# Designing a minibinder against a bacterial CBS domain-containing protein

Target, a bacterial CBS domain-containing protein: MSVGRICTRVTHTAAGDESVRQAARRMAEHHVGTVVVVDEASRPIGMLTDRDIAVRLVAPALDPNVTTVAEIMSKPIHSVGEETAIESALRGMAGASVRRAVVTDEKGKLVGILSLDDLLELLTEEVEAIGALVRSQERRPALHG

Starting binder: QKKSDEDLKRIKKYFARFMKHAALIAEFMIENGFDDETIRKFQEIISKKMEKLQKLLEELEER

Structure prediction before any mutation:
């Protein structure tokens, strides 16, 4: 079971040199609180959250029209390859004390984000699979004649 | 050999995988500072699911 299979692949991005105002508008338009900051080759270089904006832009009264995403974004990010086994990724996230991992392809380009919600969905799928297998056995005749 | 033995082996394999993933997620929650109440509720939910699935597995093994 790979990270690429269970991660959230629909992600929103920002350029490091774009203004925080532009990134915040994108968050509002798409109803998201986090964007992945990428370079020109779509490689993740940081993350920007609505908390980052509140704490690092609004609190110190910086101008959102001139302050860049790169100036206030969170770094370094925790990344994991999409073909990584989910167990390995979980151990890595626990060890690094991170709640999200950015998922990349073999060229280092952004594929998606792995979060707690994706992990809980995995458990839900596993319980449902077990239940389905058990129910398929209940229709069989007993073998103990 | 029977097909039911293969299916039971598959059920046990999925069960072990679920246990492993639940344990890793619990560790993830601990290392990320989730409060004790949230972690206990998660573990309680997992334990209840495990008891139910274990009972079903035991019933299948008796048949």
């Amino acid at each position: 079971m790979s990270v690429g299979r269970i991660c959230t692949r629909v992600t929103h991005t920002a350029a490091g040199d774009e203004s925080v105002r532009q990134a915040a508008r994108r968050m509002a338009e798409h109803h998201v609180g986090t964007v992945v900051v990428v370079d020109e080759a779509s490689r993740p270089i940081g993350m920007l959250t609505d908390r980052d904006i509140a704490v690092r832009l609004v609190a110190p009264a910086l101008d959102p029209n001139v302050t860049t995403v790169a100036e206030i974004m969170s770094k370094p990010i925790h990344s994991v390859g999409e073909e990584t086994a989910i167990e390995s990724a979980l151990r890595g996230m626990a060890g690094a004390s991170v709640r999200r991992a950015v998922v990349t392809d073999e060229k280092g380009k952004l594929v998606g984000i792995l979060s707690l919600d994706d992990l809980l969905e995995l458990l839900t799928e596993e319980v449902e699979a077990i239940g389905a297998l058990v129910r398929s056995q209940e229709r069989r005749p007993a073998l103990h004649g | 050999q029977k097909k039911s033995d293969e299916d039971l082996k598959r059920i046990k394999k999925y069960f072990a995988r679920f246990m492993k993933h639940a344990a890793l997620i619990a560790e993830f929650m601990i290392e990320n500072g989730f409060d004790d109440e949230t972690i206990r509720k998660f573990q309680e939910i997992i334990s209840k699911k495990m008891e139910k699935l274990q009972k079903l597995l035991e019933e299948l093994e008796e048949r």

Every structure, gain, loss and tie described here was computed rather than measured.

## Candidate 1: p.Ile25Phe + p.Phe34Ile

Ile25, in the binder's first helix, packed against target Leu90, Leu119 and Leu123, while Phe34, in the following loop, rested on target Arg99 and Leu116. The predicted verdict on the pair was reduced binding, so the starting design remained the baseline. No reliable pose emerged. An aromatic ring may have fitted poorly among the leucines, but the loop mutation could also have contributed.

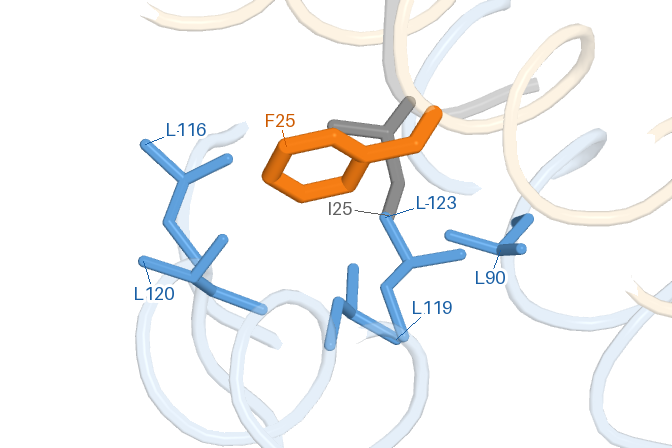
Close-up of p.Ile25Phe with target Leu90, Leu119 and Leu123, showing the old side chain in gray, the new one in orange and target residues in blue. Dashes in these pictures mark polar contacts in a single prediction; the discussion ignores those that don't recur across predictions.

## Candidate 2: p.Arg17Lys + p.Ile25Ala

Arg17, also in the first helix, only grazed target Met1 and Glu126, and Ile25 sat among its three leucines. Per the model, binding moved downward, and both mutations were dropped. Lys17 still brushed Glu126, but Ala25 reached only Leu119. Elsewhere, binder Asn32 lost a hydrogen bond to the backbone of target Arg99. A lone methyl group probably left the leucine patch underfilled.

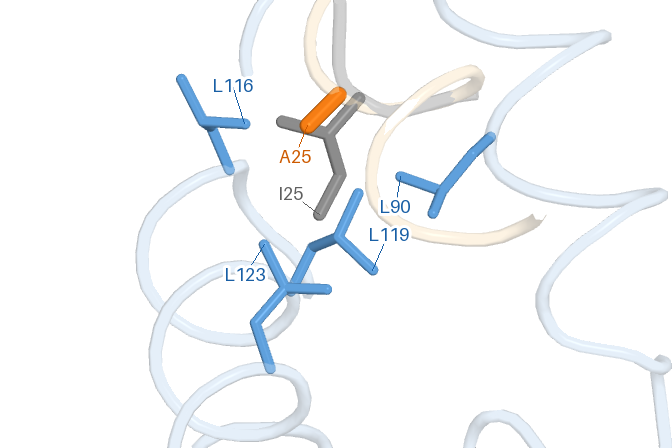
Position 25 in p.Ile25Ala, with target Leu90, Leu116, Leu119 and Leu123.

## Candidate 3: p.Phe15Leu + p.Phe42Trp + p.Ile46Lys

Phe15 in the first helix skimmed target Ile130. In the second helix, Phe42 packed on target Leu120 and Leu123, and Ile46 just reached Leu123. This set was likely a major setback and was discarded. The binder could not be placed with confidence. A larger ring and a new charge beside the same hydrophobic patch were both plausible causes.

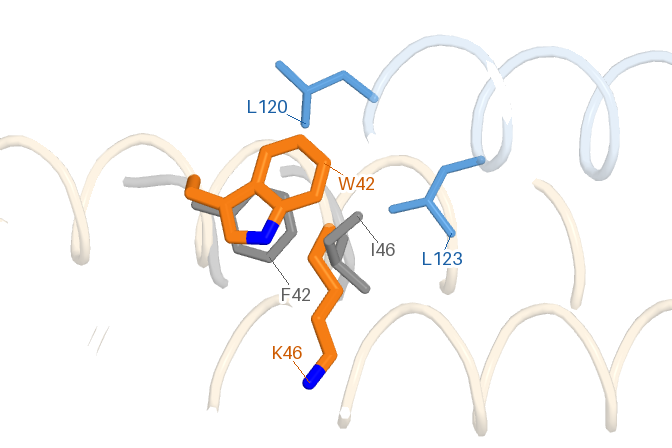
The p.Phe42Trp and p.Ile46Lys mutations beside target Leu120 and Leu123.

## Candidate 4: p.Asp7Asn + p.Leu24Val + p.Glu31Leu

All three sites lay along the first helix. Asp7 hydrogen-bonded to target Gln137 and formed a salt bridge with Arg140. Leu24 packed on target Glu87, Leu90 and Arg91, and Glu31 touched target Ala94 and made a backbone hydrogen bond with Ser97.

The combination was a large predicted loss for binding and was not kept. With no trustworthy pose, the cause stayed open, though the shorter valine may have lacked leucine's reach.

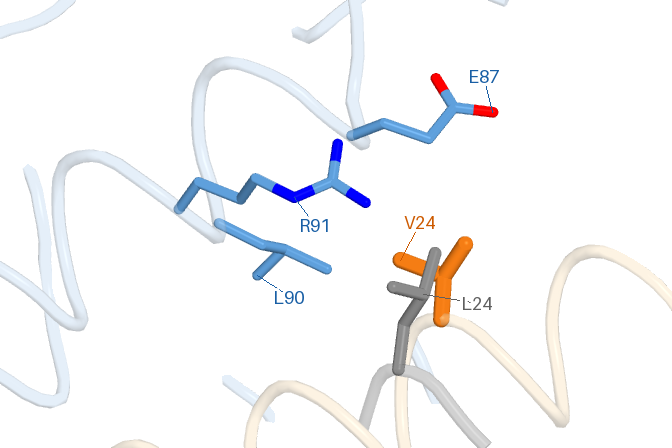
The p.Leu24Val site with target Glu87, Leu90 and Arg91.

## Candidate 5: p.Leu24Tyr + p.Phe28Asn + p.Glu31Phe

On successive turns of the first helix, Leu24 covered target Leu90 and its neighbors, Phe28 packed on target Met93, Arg99 and Leu116, and Glu31 met target Ala94 and Ser97. The computed verdict was sharply reduced binding, leaving the baseline unchanged. The docking arrangement became uncertain. Asparagine presumably covered a greasy surface poorly, and the new rings on either side may have been too bulky.

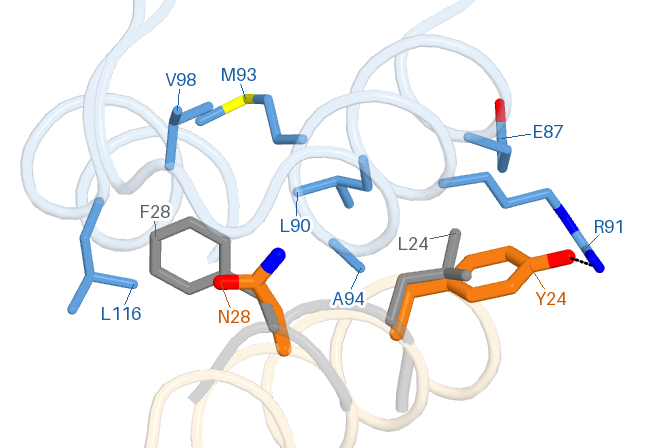
The p.Phe28Asn and p.Leu24Tyr mutations near target Leu90, Arg91, Met93 and Leu116.

## Candidate 6: p.Arg10Ile + p.Arg17Lys + p.Lys20Tyr

In the first helix, Arg10 lay against target Leu133, Arg17 grazed target Met1 and Glu126, and Lys20 formed a salt bridge with target Glu87. Modelled binding fell relative to the baseline, and the set was rejected. There was no dependable pose to explain why, although p.Arg17Lys had now appeared in two losses.

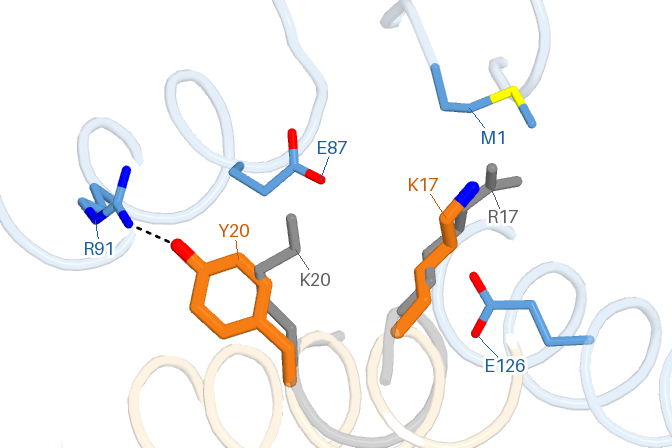
Close-up of p.Lys20Tyr and p.Arg17Lys with target Met1, Glu87, Arg91 and Glu126.

## Candidate 7: p.Asp7Ser + p.Ile25Phe + p.Asn32Leu

Asp7 engaged target Gln137 and Arg140, and Ile25 occupied the leucine patch. Asn32, at the end of the first helix, hydrogen-bonded to the backbone of target Val98 and Arg99. These mutations were likely a setback and were not carried forward.

Ser7 kept the bond to Gln137 but lost the salt bridge. Phe25 shifted to target Leu116, Leu119 and Leu120, while Leu32 packed against the target loop without hydrogen bonds. Extra bulk at 25 or 32 may have disturbed the helix's seating.

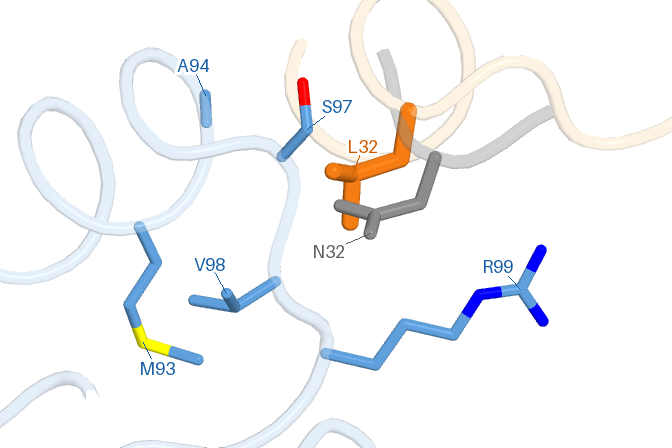
The p.Asn32Leu mutation beside target Ser97, Val98 and Arg99.

## Candidate 8: p.Phe28Ile + p.Glu31Ala

Late in the first helix, Phe28 spanned target Met93, Arg99 and Leu116, and Glu31 contacted target Ala94 and Ser97. The pair was a predicted gain for binding and became the baseline.

Ile28 packed on target Leu90, Met93 and Ala94, and Ala31 rested on Ser97. Smaller nonpolar side chains may have nestled better against this target helix, although neither mutation was tested alone.

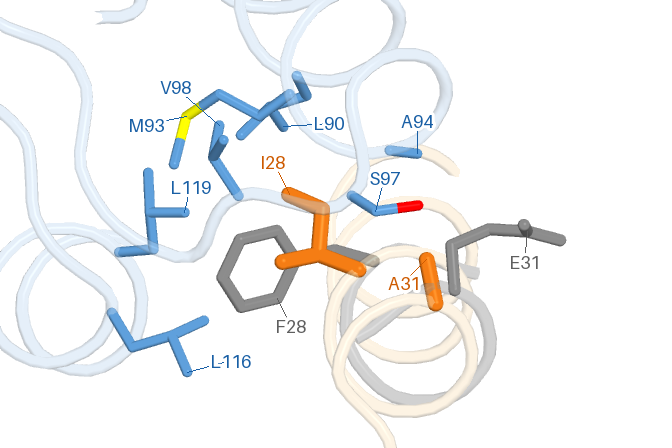
The p.Phe28Ile and p.Glu31Ala mutations with target Leu90, Met93, Ala94 and Ser97.

## Candidate 9: p.Tyr14Phe + p.Leu24Val + p.Leu53Ile

Tyr14 in the first helix packed on target Ala129, Ile130 and Leu133, and Leu24 on target Glu87, Leu90 and Arg91. Leu53 reached Ile130 from the second helix. The predicted verdict was much weaker binding, so candidate 8 stayed the baseline.

These conservative swaps left no convincing pose. A second large loss involving p.Leu24Val made it a suspect, though valine and isoleucine both branch near the backbone and suit helices less well than leucine.

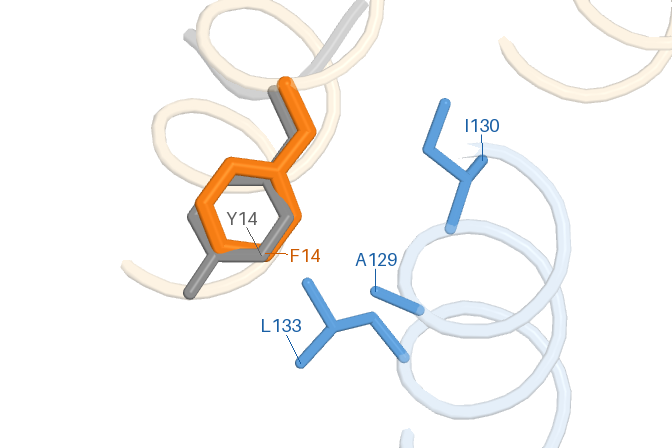
The p.Tyr14Phe site with target Ala129, Ile130 and Leu133.

## Candidate 10: p.Lys20Leu + p.Asn32Ser + p.Phe34Glu

Lys20 touched target Glu87 but also sat near the like-charged Arg91. Asn32 hydrogen-bonded to the backbone of target Val98 and Arg99, and the loop residue Phe34 packed on target Arg99 and Leu116. Per the model, binding moved upward, and all three mutations entered the baseline.

Glu34 formed a salt bridge with Arg99, Ser32 packed on Val98, and binder Met29 picked up Leu116. Leu20 made only glancing contact. The new charge pair and relief of repulsion near Arg91 may together have outweighed the lost hydrogen bonds.

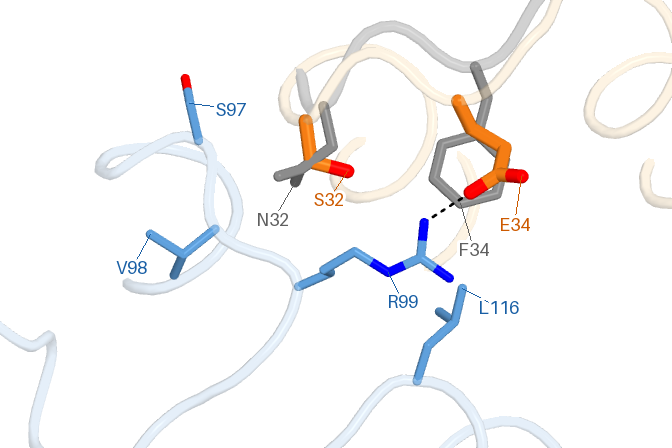
Close-up of p.Asn32Ser and p.Phe34Glu with target Ser97, Val98, Arg99 and Leu116.

## Candidate 11: p.Asp7Ala + p.Met19Lys + p.Ile25Val

In the first helix, Asp7 hydrogen-bonded to target Gln137, Met19 had no consistent target contact, and Ile25 packed on target Leu90, Leu119 and Leu123. The set was likely an improvement and became the baseline.

Ala7 still packed on Gln137, Lys19 stayed off the interface, and Val25 retained Leu119 and Leu123. The contacts did not explain the gain. Valine may have fitted the patch well, or alanine may have stabilized the helix.

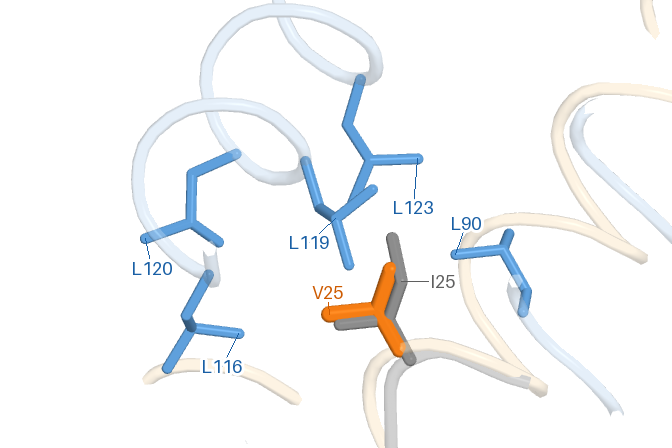
Position 25 in p.Ile25Val, with target Leu90, Leu119 and Leu123.

## Candidate 12: p.Ile11Met + p.Ser32Met

Toward opposite ends of the first helix, Ile11 packed on target Leu133 and Val134, and Ser32 on target Val98 and Arg99. The pair was a large computed loss for binding and was dropped.

Both methionines kept the same partners, and binder Met29 lost target Leu116, which hardly explained so big a drop. Long, flexible side chains may have fitted less snugly, and leucine at 32 had also accompanied a loss.

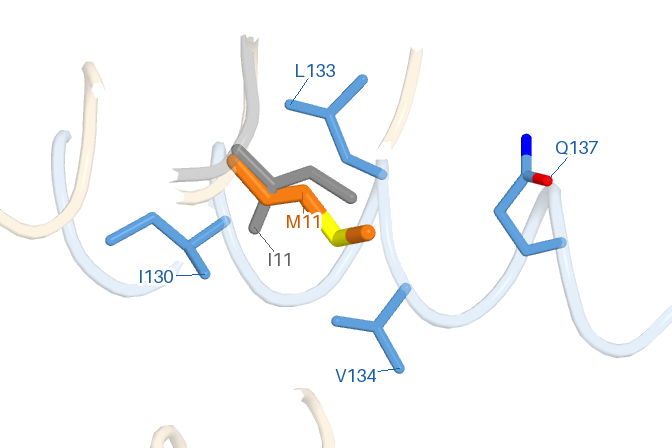
The p.Ile11Met mutation beside target Ile130, Leu133, Val134 and Gln137.

## Candidate 13: p.Ser4Arg + p.Glu37Ala + p.Arg63Gln

Ser4, early in the first helix, grazed target Gln137. Glu37 in the second helix had no steady partner, and the C-terminal Arg63 brushed target Gln137 and Glu138. The predicted verdict was essentially unchanged binding, so candidate 11 stayed the baseline.

Gln63 hydrogen-bonded to the backbone of target Arg139, while Arg4 brought a like charge against that residue. These effects may have cancelled, or been too peripheral to matter.

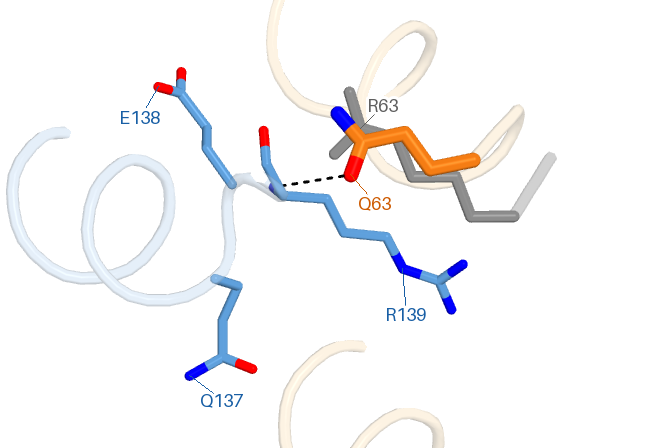
The p.Arg63Gln site with target Gln137, Glu138 and Arg139.

## Candidate 14: p.Arg17Lys + p.Leu20His + p.Met29Gln

In the baseline's first helix, Arg17 now formed a salt bridge with target Glu126, Leu20 skimmed target Glu87 and Arg91, and Met29 packed on target Leu116. Modelled binding moved steeply downward, and the set was discarded.

His20 gained a hydrogen bond to Arg91, but Lys17 lost the salt bridge and Gln29 put a polar amide against Leu116. Lysine's shorter reach may have mattered, since all three candidates carrying it had fared worse.

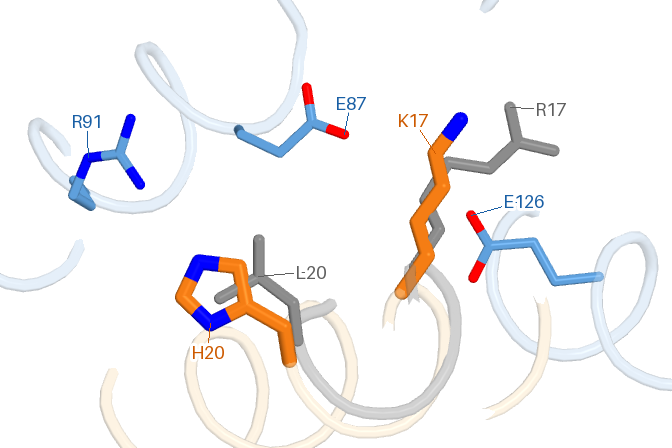
The p.Leu20His and p.Arg17Lys mutations with target Glu87, Arg91 and Glu126.

## Candidate 15: p.Ser4Arg + p.Glu62Ala

Ser4 lay just within reach of target Gln137, and Glu62, ending the second helix, had no regular target contact. The pair was likely a wash and was not adopted. Arg4 only grazed Gln137 and Ala62 gained no partner, suggesting that both sites lay outside the important surface.

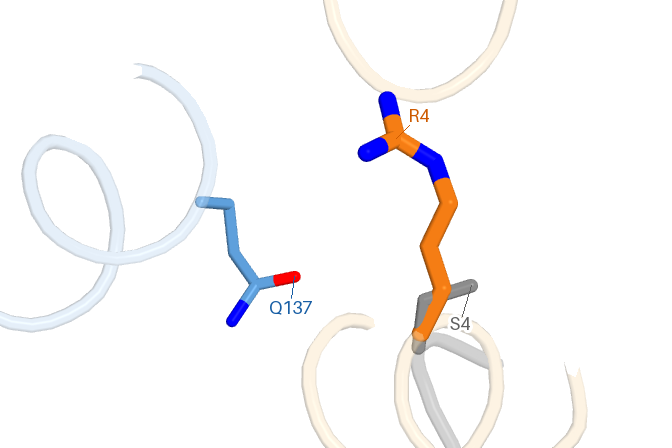
Close-up of p.Ser4Arg with target Gln137.

## Candidate 16: p.Arg10Thr + p.Arg63Gln

Arg10 in the first helix now touched target Leu133 only lightly, as the terminal Arg63 did target Gln137 and Glu138. The mutations were predicted to be roughly binding-neutral, and the baseline held. Thr10 still brushed Leu133, while Gln63 had no steady contact, so its earlier hydrogen bond was probably incidental.

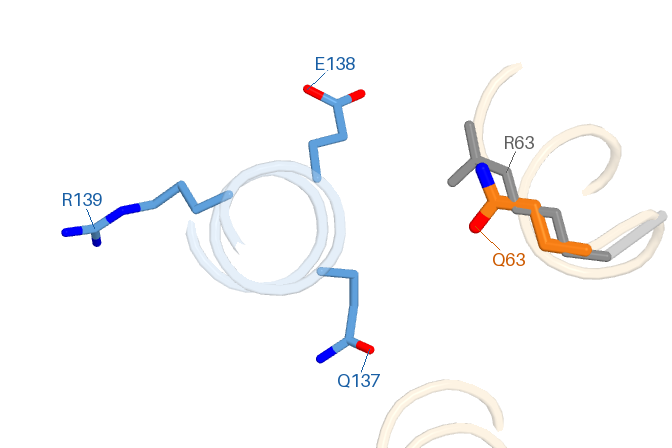
Position 63 in p.Arg63Gln, with target Gln137, Glu138 and Arg139.

## Candidate 17: p.Tyr14Asn + p.Glu27Asp + p.Arg63Gln

In the first helix, Tyr14 packed on target Ile130 and Leu133, and Glu27 skimmed target Ala94. Arg63 remained at the fringe, by target Gln137 and Glu138. The computed verdict was little change in binding, and the set was not kept.

Asn14 retained only Ile130, and the other two sites stayed marginal. Binder Leu24 and Ala31 gained contacts with target Glu87 and Ala94, respectively. Either those compensated, or the ring at 14 was dispensable.

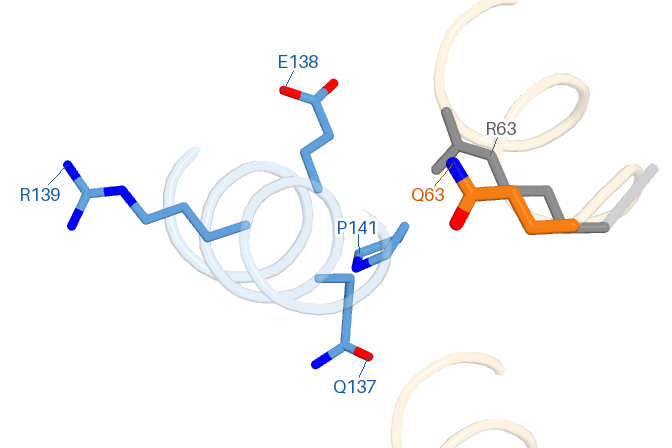
The p.Arg63Gln mutation near target Gln137, Glu138, Arg139 and Pro141.

## Candidate 18: p.Ser4Ala + p.Phe15Leu + p.Arg63Glu

All three original residues made slight contacts: Ser4 with target Gln137, Phe15 with target Ile130, and Arg63 with target Gln137 and Glu138. Per the model, binding moved neither up nor down appreciably, and the baseline stayed.

Leu15 packed on Ile130, Ala4 still grazed Gln137, and Glu63 had no lasting partner. The apparent tolerance of Leu15 pointed to positions 42 and 46 as the likelier culprits in candidate 3.

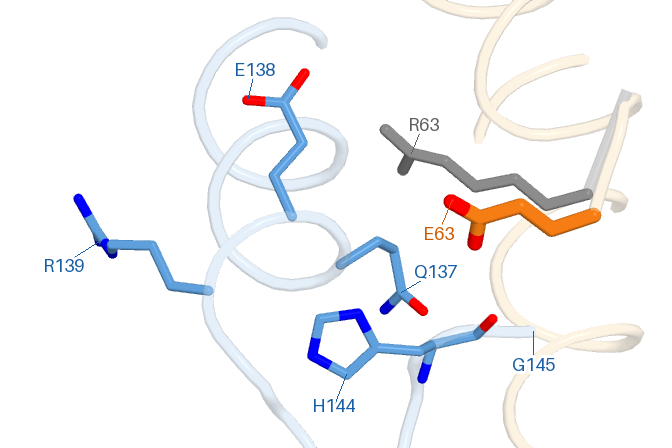
The p.Arg63Glu site with target Gln137, Glu138 and Arg139.

## The best design

Candidate 11 was the overall best, with a confidently modelled interface and far better predicted binding than the start. It carried p.Asp7Ala + p.Met19Lys + p.Lys20Leu + p.Ile25Val + p.Phe28Ile + p.Glu31Ala + p.Asn32Ser + p.Phe34Glu.

Final binder: QKKSDEALKRIKKYFARFKLHAALVAEIMIASGEDDETIRKFQEIISKKMEKLQKLLEELEER

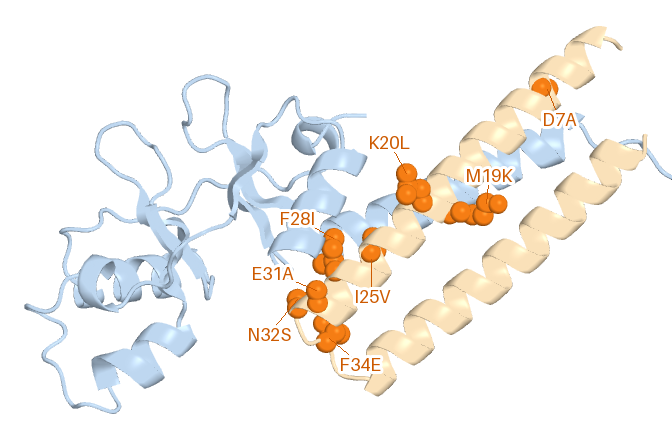
The whole final complex, with the target in pale blue, the binder in pale orange and side chains that differ from the start as orange spheres.

## What this target wants from a binder

The predictions favored a nonpolar helical face with carefully sized side chains, though every mutation was tested in combination. Binder Leu24 and Ile28 covered the target helix around Leu90, while Val25, Met29 and Phe42 shared target Leu116, Leu119, Leu120 and Leu123. Binder Ile11, Phe18 and Leu53 extended the packing from target Val127 to Val134. Beside the target loop, small residues were favored at binder positions 31 and 32.

The favored polar contacts paired binder Arg17 with target Glu126, binder His21 with target Glu87 and Glu126, and binder Glu34 with target Arg99. Leucine at 20 avoided a like charge near target Arg91.

The predictions argued against phenylalanine or alanine at 25, valine or tyrosine at 24, large hydrophobic residues at 32, lysine at 17, and polar residues at 28, 29 or 46. Mutations at the peripheral positions 4, 37, 62 and 63 offered no clear predicted benefit.